# Reading an antibody interface on the MHD2 domain of BAI1-associated protein 3

The target is the MHD2 domain of human BAI1-associated protein 3. Its site is a largely helical surface, rich in charged side chains, that takes in a short loop. The binder is an antibody Fv with a heavy chain (HC) and a light chain (LC).

Target sequence: DEAVAPLMKYLDEKLALLNASLVKGNLSRVLEALWELLLQAILQALGANRDVSADFYSRFHFTLEALVSFFHAEGQGLPLESLRDGSYKRLKEELRLHKCSTRECIEQF

Starting design: VH: QITLKESGPTLVKPTQTLTLTCTVSGFSLTDYSVNWIRQPPGKALEWLGVIFVNGKKSYNAAFMSRLTITKDNSKNQVVLTMNNMDPVDTATYYCARALGPVRPFVFGYWGQGTLVTVSS VL: DIQMTQSPSSLSASVGDRVTITCKASQDINDYLAWYQQKPGKAPKLLIYDADIRYTGVPDRFSGSGYGTDFTFTISSLQPEDIATYFCQQYFTSQATFGQGTKLEIK

Folding the sequences together gives this model.
Amino acid sequence: DEAVAPLMKYLDEKLALLNASLVKGNLSRVLEALWELLLQAILQALGANRDVSADFYSRFHFTLEALVSFFHAEGQGLPLESLRDGSYKRLKEELRLHKCSTRECIEQF
Amino acid sequence: QITLKESGPTLVKPTQTLTLTCTVSGFSLTDYSVNWIRQPPGKALEWLGVIFVNGKKSYNAAFMSRLTITKDNSKNQVVLTMNNMDPVDTATYYCARALGPVRPFVFGYWGQGTLVTVSS
Amino acid sequence: DIQMTQSPSSLSASVGDRVTITCKASQDINDYLAWYQQKPGKAPKLLIYDADIRYTGVPDRFSGSGYGTDFTFTISSLQPEDIATYFCQQYFTSQATFGQGTKLEIK
Repeated sequence: DEAVAPLMKYLDEKLALLNASLVKGNLSRVLEALWELLLQAILQALGANRDVSADFYSRFHFTLEALVSFFHAEGQGLPLESLRDGSYKRLKEELRLHKCSTRECIEQF
Repeated sequence: QITLKESGPTLVKPTQTLTLTCTVSGFSLTDYSVNWIRQPPGKALEWLGVIFVNGKKSYNAAFMSRLTITKDNSKNQVVLTMNNMDPVDTATYYCARALGPVRPFVFGYWGQGTLVTVSS
Repeated sequence: DIQMTQSPSSLSASVGDRVTITCKASQDINDYLAWYQQKPGKAPKLLIYDADIRYTGVPDRFSGSGYGTDFTFTISSLQPEDIATYFCQQYFTSQATFGQGTKLEIK
């Protein structure tokens, strides 16, 4: 929670600005692009960060659900089915396999 | 103490409109969404729809043409309206609250349910 | 639309037995699965969410496992008060769907 709070505040500020500036259809496309970029950045960070603890992965799982909730925005944002499919499914699978080192798990898949 | 209670008619004739009211206590409708779920006798539960905190609605695709959910935050009431009732719509109707916005479709709190019978 | 199929549809067991119920999703739902208990004439009670997390106040004998499409609910030592129908629910999408239920009885 503390680790993600600055990110959530930053995203909230920038998305509020974009929302005020964009037509409704364009906001959804921006949110989809941001979601994918965020997921790719997370996947790259996990791949580069070999020596993370099992405790980190447990807390990160909670953080991921909070991020989904943020982008879903109680039905005002992206649909759950869009958020939870694609790259997110892969990320969830990587976290499920948290008993391995992040590098070893990635190389095995 | 979190409670939800369904009220409304228990007998409806075919083609009529059903209106059910869910009265909530122990939480605010400005903080939590409320869902409607039904259970035909001896059959699986069916999710009907949700009204979110902001008033936006999402409905089960199979029912969306005849289903309306509204709310009054100040009265702590959520209202289900279902048009053109048919005998196959006979079921126990529940309102339910999810655990929270992080898990908006995990239903931790349920009303007692009200059986609605649709027959001539 | 995501179909949830439970096995078995009914089950009889003795007090103290280990009971296992399965739920299969028609597509990969990761771990977005909940288990509920419903006693006759009562509303459902949430037992397990996110496939394996016990809800507050739920006894340790109840557990869940699984990921993807195949999920298992277990009662490690059946008690007399566990007579109920048990069912799963996916929430991978907003179009939540439920299994048809498994009726559990004590021999």

Numbering runs sequentially along each chain, without an antibody scheme. Binder residues are marked HC or LC, and unmarked residues belong to the target. At the start, HC CDR-H2 meets the loop around Glu74, HC CDR-H3 reaches Glu65, Ser69 and Leu80, and the LC loops gather around basic Arg84, Lys89 and Lys92.

All structures and effects on binding here are computed rather than measured, reflecting a prediction model's view of the interface. Each step changes the running best and is compared with it.

## 1. What does HC P101K do in CDR-H3?

It ranks better. The backbone hydrogen bond to Ser69 survives, and the lysine also lies against Glu74, where a long, positive side chain plausibly suits the acid. HC Arg103 and LC Ile53 gain contact with Phe62, although HC Lys56 now sits near the like charge of Lys24. The change is carried forward.

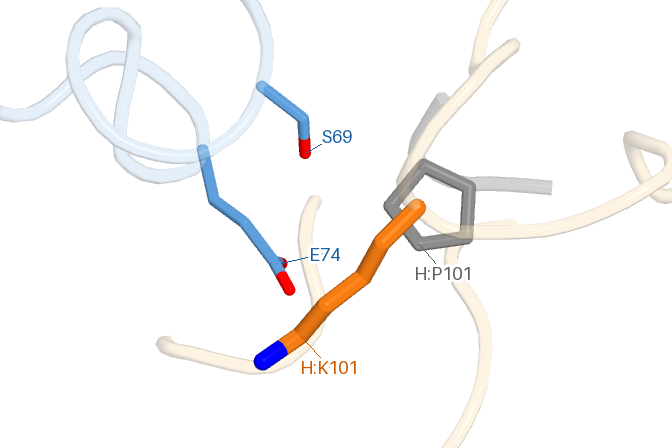
HC P101K, with the old side chain in gray, the new one in orange, and target Ser69 and Glu74 in blue. In every panel, a dashed line is a polar contact in that particular model; the discussion ignores those that don't recur across predictions.

## 2. How do HC N54R and LC I53T fare together?

Predicted binding is unchanged. HC Asn54 bonds to the Glu74 backbone and rests against Gln76, whereas arginine only grazes Glu74. In CDR-L2, threonine gives up Phe62. HC Lys56 and HC Val102 pick up Gln76 and Phe62 respectively, which may compensate. Neither change is kept.

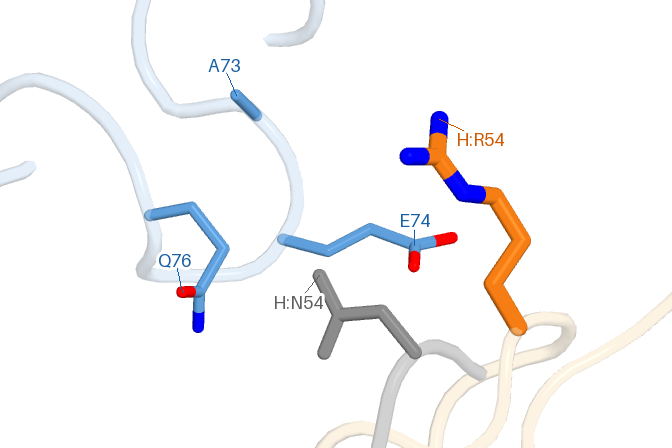
HC N54R beside target Ala73, Glu74 and Gln76.

## 3. What follows from putting a charge in CDR-H2 with HC V53R?

The change is predicted to be tolerated, with no gain, and is left behind. Arginine keeps valine's contact with Glu74 and adds a salt bridge. Meanwhile HC Phe52 leaves His72 and HC Lys56 loses its bond to the Gly75 backbone, perhaps cancelling any benefit.

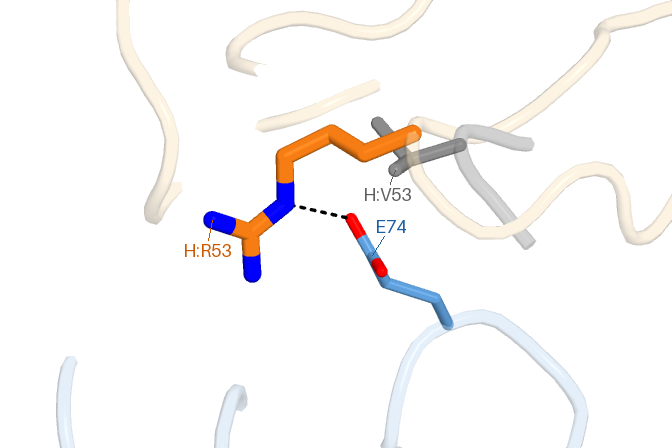
HC V53R with target Glu74.

## 4. And HC V53K, paired with LC Y91V?

This pair ranks slightly worse and is dropped. Lysine touches Glu74 as valine does, and LC residue 91 in CDR-L3 still bonds to Arg84 through its backbone. Contacts shift elsewhere, but those at the changed positions do not explain the small decline.

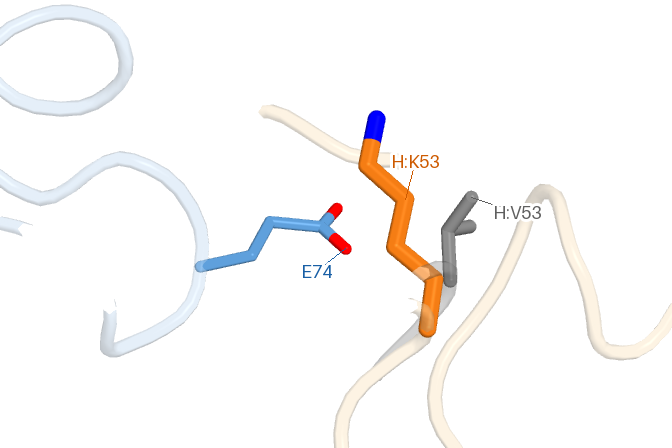
HC V53K next to target Glu74.

## 5. What happens with LC Y32Q and LC D50N?

Predicted binding is slightly reduced, so the running best stands. LC Tyr32 in CDR-L1 hydrogen-bonds to Glu65, Arg84 and Tyr88 and lies against these and Lys92. Glutamine retains only the Tyr88 bond and the packing against Arg84. In CDR-L2, asparagine preserves aspartate's bond to His61 and adds packing there. The missing ring is the likelier cost, though the pair does not isolate it.

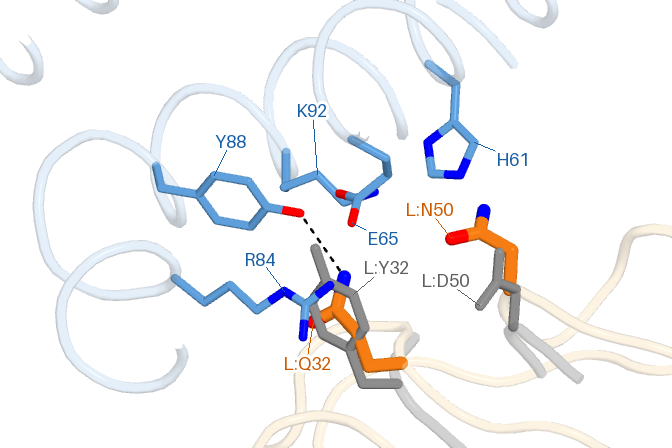
LC Y32Q and LC D50N among target His61, Glu65, Arg84, Tyr88 and Lys92.

## 6. How does CDR-L3 respond to LC F92Q and LC S94R?

The design ranks far worse and is set aside. Glutamine keeps phenylalanine's contacts with Arg84 and even adds a bond to its backbone. Arginine, like serine, only brushes Leu80 and Glu81. These local contacts do not account for so large a fall, but losses at His72, Ser69 and Phe62 suggest that the whole Fv sits differently.

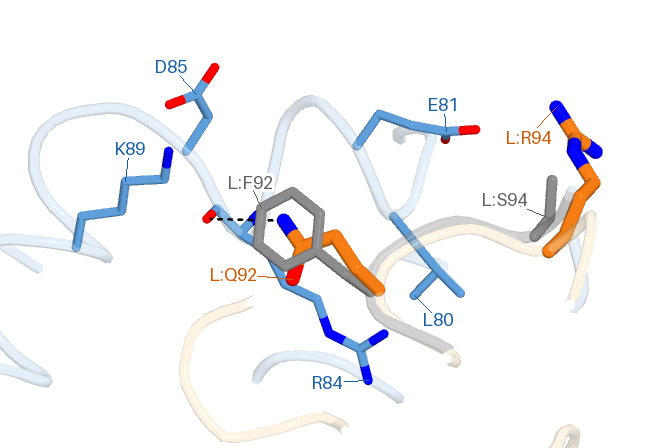
LC F92Q and LC S94R with target Leu80, Glu81, Arg84, Asp85 and Lys89.

## 7. What do two tyrosines, HC V102Y and LC I53Y, bring?

They leave the ranking about where it is, and neither stays. HC Val102 touches Glu65 and Ala66, while tyrosine shifts along the helix to Ala66 and Ser69. The LC tyrosine loses isoleucine's contact with Phe62. New bonds from HC Asn54 to Glu74 may offset the loss of HC Lys56's hold on Gly75.

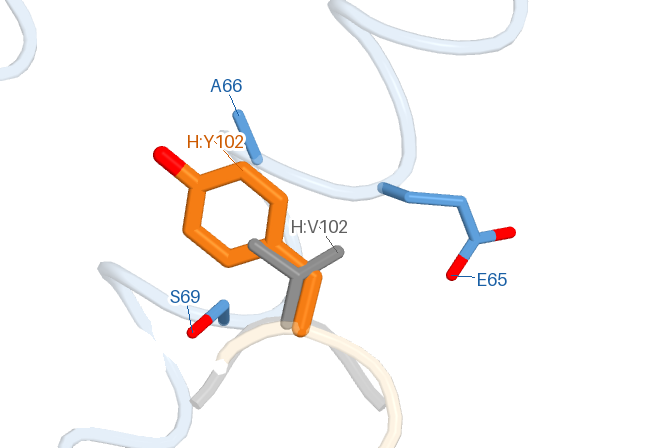
HC V102Y against target Glu65, Ala66 and Ser69.

## 8. What about HC V102F alone?

This variant is predicted to bind more weakly, so valine remains. Phenylalanine covers more of the helix, adding Phe62 and Ser69 to Glu65 and Ala66, while HC Lys56 comes away from Gly75. A bulky ring with no polar group may suit this partly polar patch poorly. More contact need not mean a better fit.

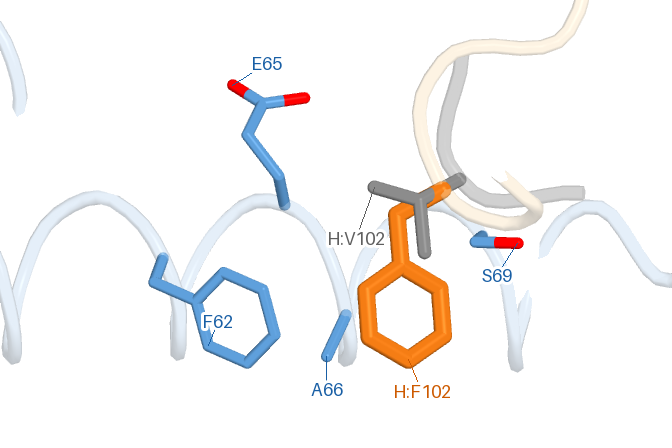
HC V102F with target Phe62, Glu65, Ala66 and Ser69.

## 9. Where do HC F52H and HC K101N lead?

Together they are expected to reduce affinity, and both are dropped. Histidine still touches Glu74 and bonds to its backbone, but lacks phenylalanine's contact with His72. Asparagine keeps the backbone bond to Ser69 but no longer reaches Glu74. Either loss of packing could contribute.

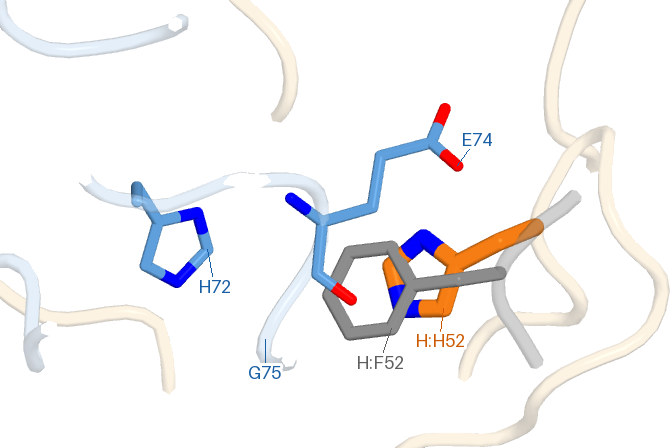
HC F52H near target His72, Glu74 and Gly75.

## 10. What is the effect of HC F105W with LC I53N?

The combination ranks worse and is not kept. In CDR-H3, tryptophan holds Leu80 as phenylalanine does and extends to His72, which HC Phe52 now vacates. The larger ring may crowd its neighbour. However, the LC asparagine also loses Phe62, so the cause cannot be assigned to one change.

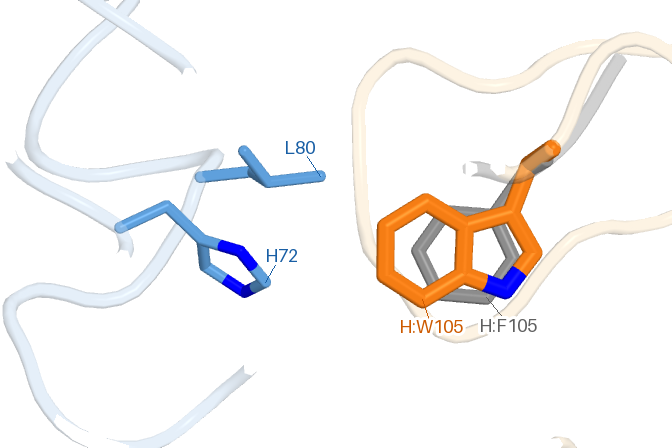
HC F105W with target His72 and Leu80.

## 11. How do HC F105Q and LC D31T compare?

They are predicted to be damaging, and the running best holds. Glutamine loses the hydrophobic contact with Leu80 and finds no lasting partner. Threonine removes a negative charge near Glu65, but trades aspartate's salt bridge to Lys92 for a hydrogen bond. Any relief from repulsion seems too small to cover these losses.

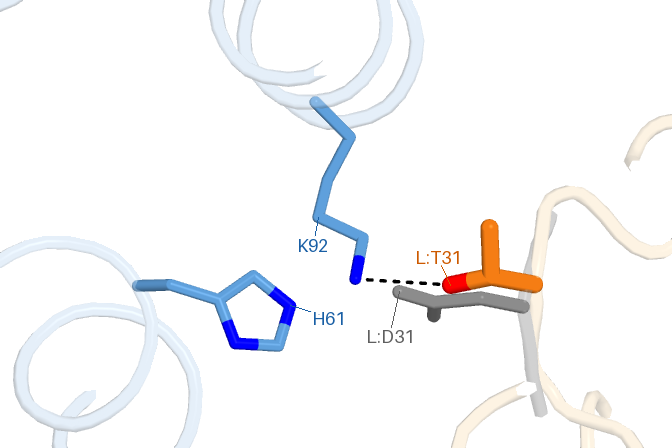
LC D31T with target His61 and Lys92.

## 12. What comes of HC F52W and HC K101R?

Predicted binding stays level. Tryptophan covers His72 and Glu74 just as phenylalanine does. Arginine keeps the backbone bond to Ser69 and replaces lysine's packing against Glu74 with a salt bridge. Both changes conserve the side chain's character, which probably explains the tie. Neither is adopted.

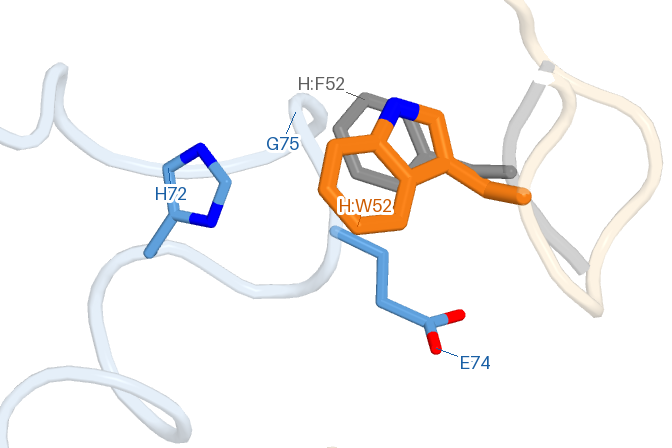
HC F52W beside target His72, Glu74 and Gly75.

## 13. What happens when HC K56N and LC N30D alter the charges?

The design is predicted to bind more tightly and becomes the running best. HC Asn56 gives up lysine's Gly75 contacts, bonds to the Glu74 backbone, touches Gln76 and removes the positive charge near Lys24. Nearby, HC Asn54 gains bonds to Glu74. LC Asp30 forms a salt bridge with Lys89 where asparagine only skims the surface. Better charge matching on either chain could explain the gain.

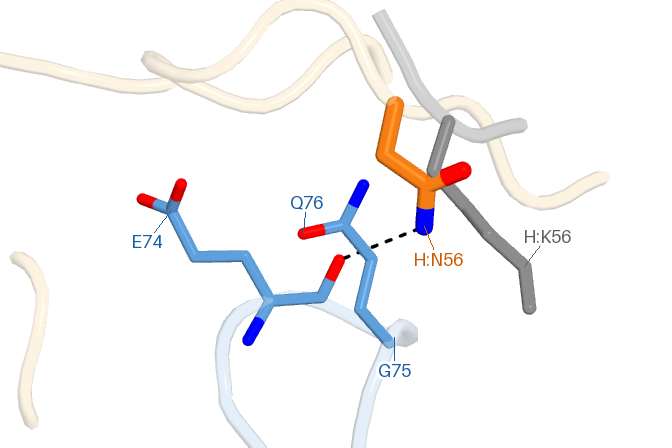
HC K56N along target Glu74, Gly75 and Gln76.

## 14. Do HC F52Y and LC Y91S shift the ranking?

The pair ranks about the same and is not retained. Tyrosine reproduces phenylalanine's packing against His72 and Glu74. Serine preserves the bond from LC residue 91 to Arg84, as is reasonable for a bond made by the binder's backbone.

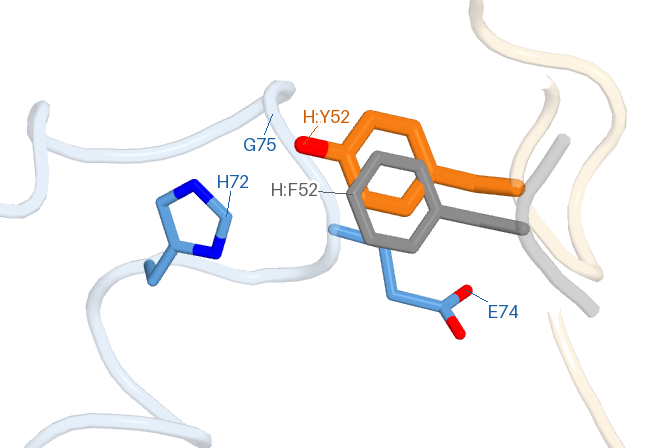
HC F52Y with target His72, Glu74 and Gly75.

## 15. How does CDR-H2 take HC F52W with HC N54R?

The changes are predicted to be tolerated, without displacing the running best. Tryptophan adds Gly75 to the ring's contacts with His72 and Glu74. Arginine loses asparagine's bonds to Glu74 but still bonds to Gln76. Broader packing may balance the lost hydrogen bonds.

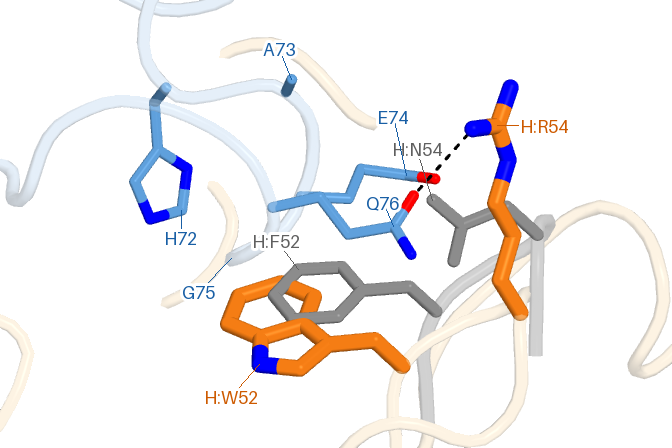
HC F52W and HC N54R along the target stretch from His72 to Gln76.

## 16. And HC N54R alongside LC F92H?

Expected affinity is essentially unchanged, and neither is carried forward. Here arginine forms a salt bridge with Glu74 and gives up the Gln76 bond. Histidine loses phenylalanine's contact with Glu81 but stays against Arg84, adding bonds to its backbone and to Lys89. A polar ring appears able to serve at this position.

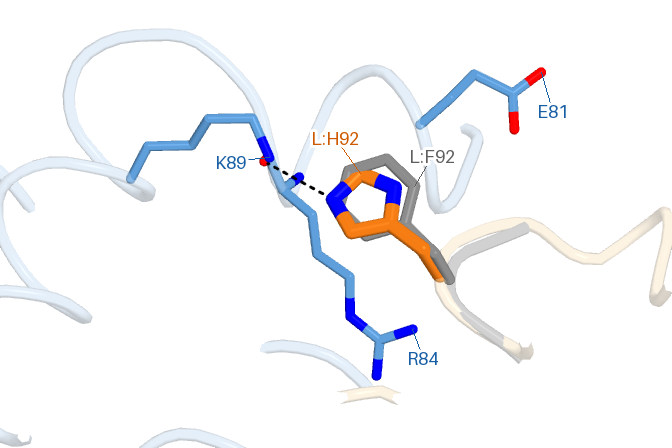
LC F92H among target Glu81, Arg84 and Lys89.

## 17. What do HC F52K and HC N56R do opposite the target loop?

Predicted binding is greatly reduced, and the pair is discarded. Lysine loses the ring's packing against His72 and Glu74 and hardly reaches the loop. Arginine gives up asparagine's contacts with Glu74 and Gln76 and restores a positive charge near Lys24. HC Asn54 loses its bonds to Glu74 too. A nearby acid apparently cannot make up for lost shape and renewed repulsion.

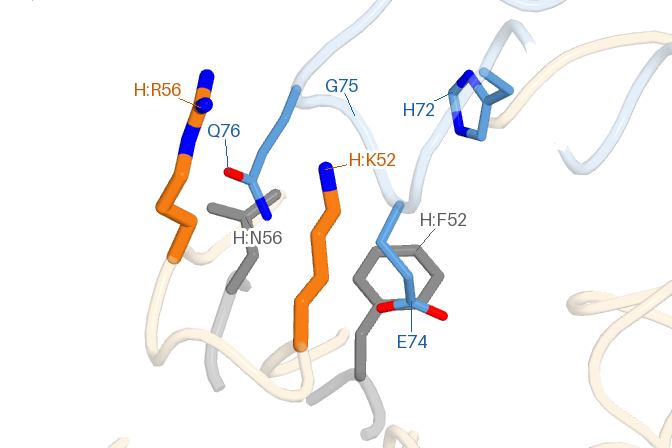
HC N56R and HC F52K with target His72, Glu74, Gly75 and Gln76.

## 18. How do HC V102H and LC D30Q fare?

They are expected to enhance affinity, and both enter the running best. Histidine trades valine's Glu65 contact for packing and a hydrogen bond at Ser69, while keeping Ala66. HC Lys101 loses its own bond to Ser69. Glutamine exchanges the Lys89 salt bridge for a bond to the Arg84 backbone. A compact polar ring may suit this helix better than phenylalanine or tyrosine, though the credit could equally belong to the glutamine.

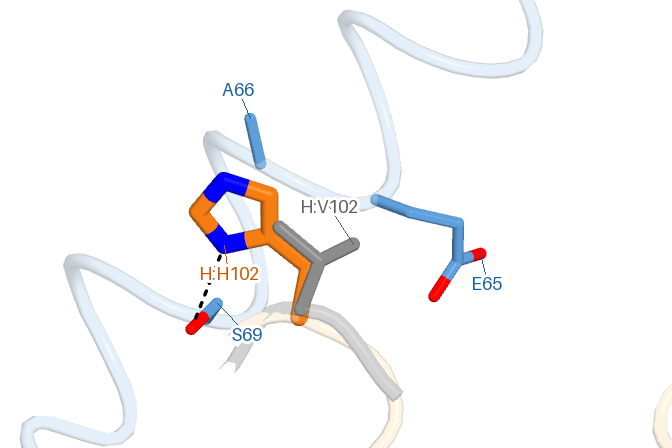
HC V102H against target Glu65, Ala66 and Ser69.

## 19. What results from LC Y49L with LC F92Q?

The variant ranks worse and is not kept. LC Tyr49, in the framework, only grazes Phe62, and leucine makes no stable contact. Glutamine retains the backbone bond to Arg84 but loses the ring's packing there. Both steps containing LC F92Q rank lower, which casts suspicion on it, although it never appears alone.

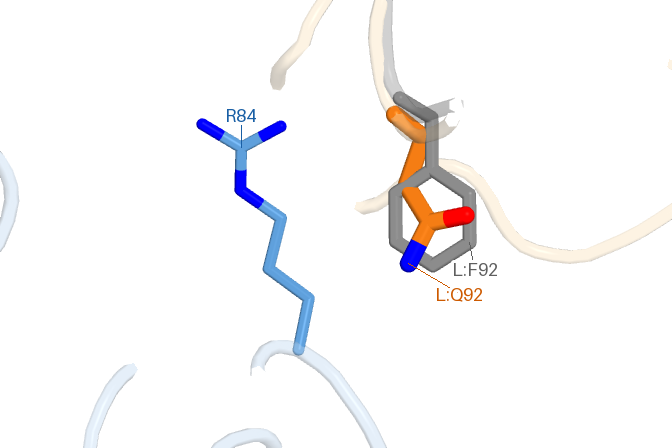
LC F92Q beside target Arg84.

## The overall best design

The design from step 18 is the overall best and ranks far better than the start. It carries HC K56N, HC P101K, HC V102H and LC N30Q, the last by way of aspartate, and its interface is predicted with confidence.

Final design: VH: QITLKESGPTLVKPTQTLTLTCTVSGFSLTDYSVNWIRQPPGKALEWLGVIFVNGNKSYNAAFMSRLTITKDNSKNQVVLTMNNMDPVDTATYYCARALGKHRPFVFGYWGQGTLVTVSS VL: DIQMTQSPSSLSASVGDRVTITCKASQDIQDYLAWYQQKPGKAPKLLIYDADIRYTGVPDRFSGSGYGTDFTFTISSLQPEDIATYFCQQYFTSQATFGQGTKLEIK

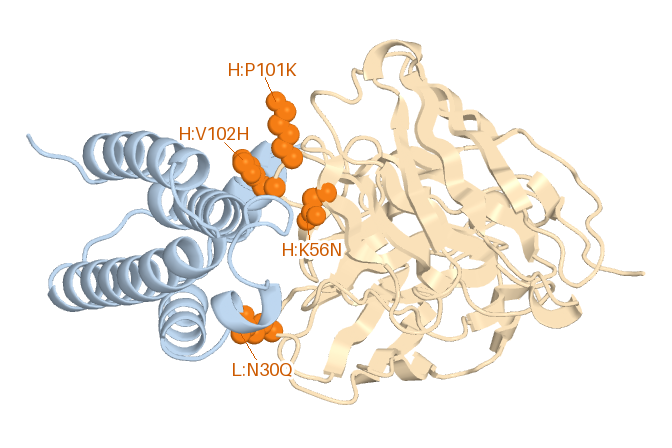
The whole final complex, with the target in pale blue, the binder in pale orange and side chains that differ from the start as orange spheres.

## What does this target want from a binder?

Around His72 and the Glu74 loop, the predictions favor an aromatic ring at HC 52, whether phenylalanine, tyrosine or tryptophan, with hydrogen-bonding asparagines at HC 54 and HC 56. Arginine is tolerated at HC 53 and HC 54, but extra salt bridges to Glu74 bring no predicted gain. Lysine at HC 101 is the only improvement isolated by a single change, although it holds no steady contact in the final model.

Along the helix bearing Ala66 and Ser69, they favor histidine at HC 102, seen together with glutamine at LC 30. HC Arg103 and LC Ile53 cover Phe62, and LC Asp50 bonds to His61. Against Leu80, phenylalanine is the preferred side chain at HC 105.

Around Arg84, they favor LC Tyr32 for its combined packing and hydrogen bonding, a ring at LC 92, and an acid at LC 31 facing Lys92. LC 91 bonds through its backbone and appears less demanding.

The predictions argue against phenylalanine at HC 102. With less certainty, because the changes come in pairs, they also discourage positive side chains at HC 52 and HC 56, glutamine at LC 92, and a bulkier or polar replacement at HC 105.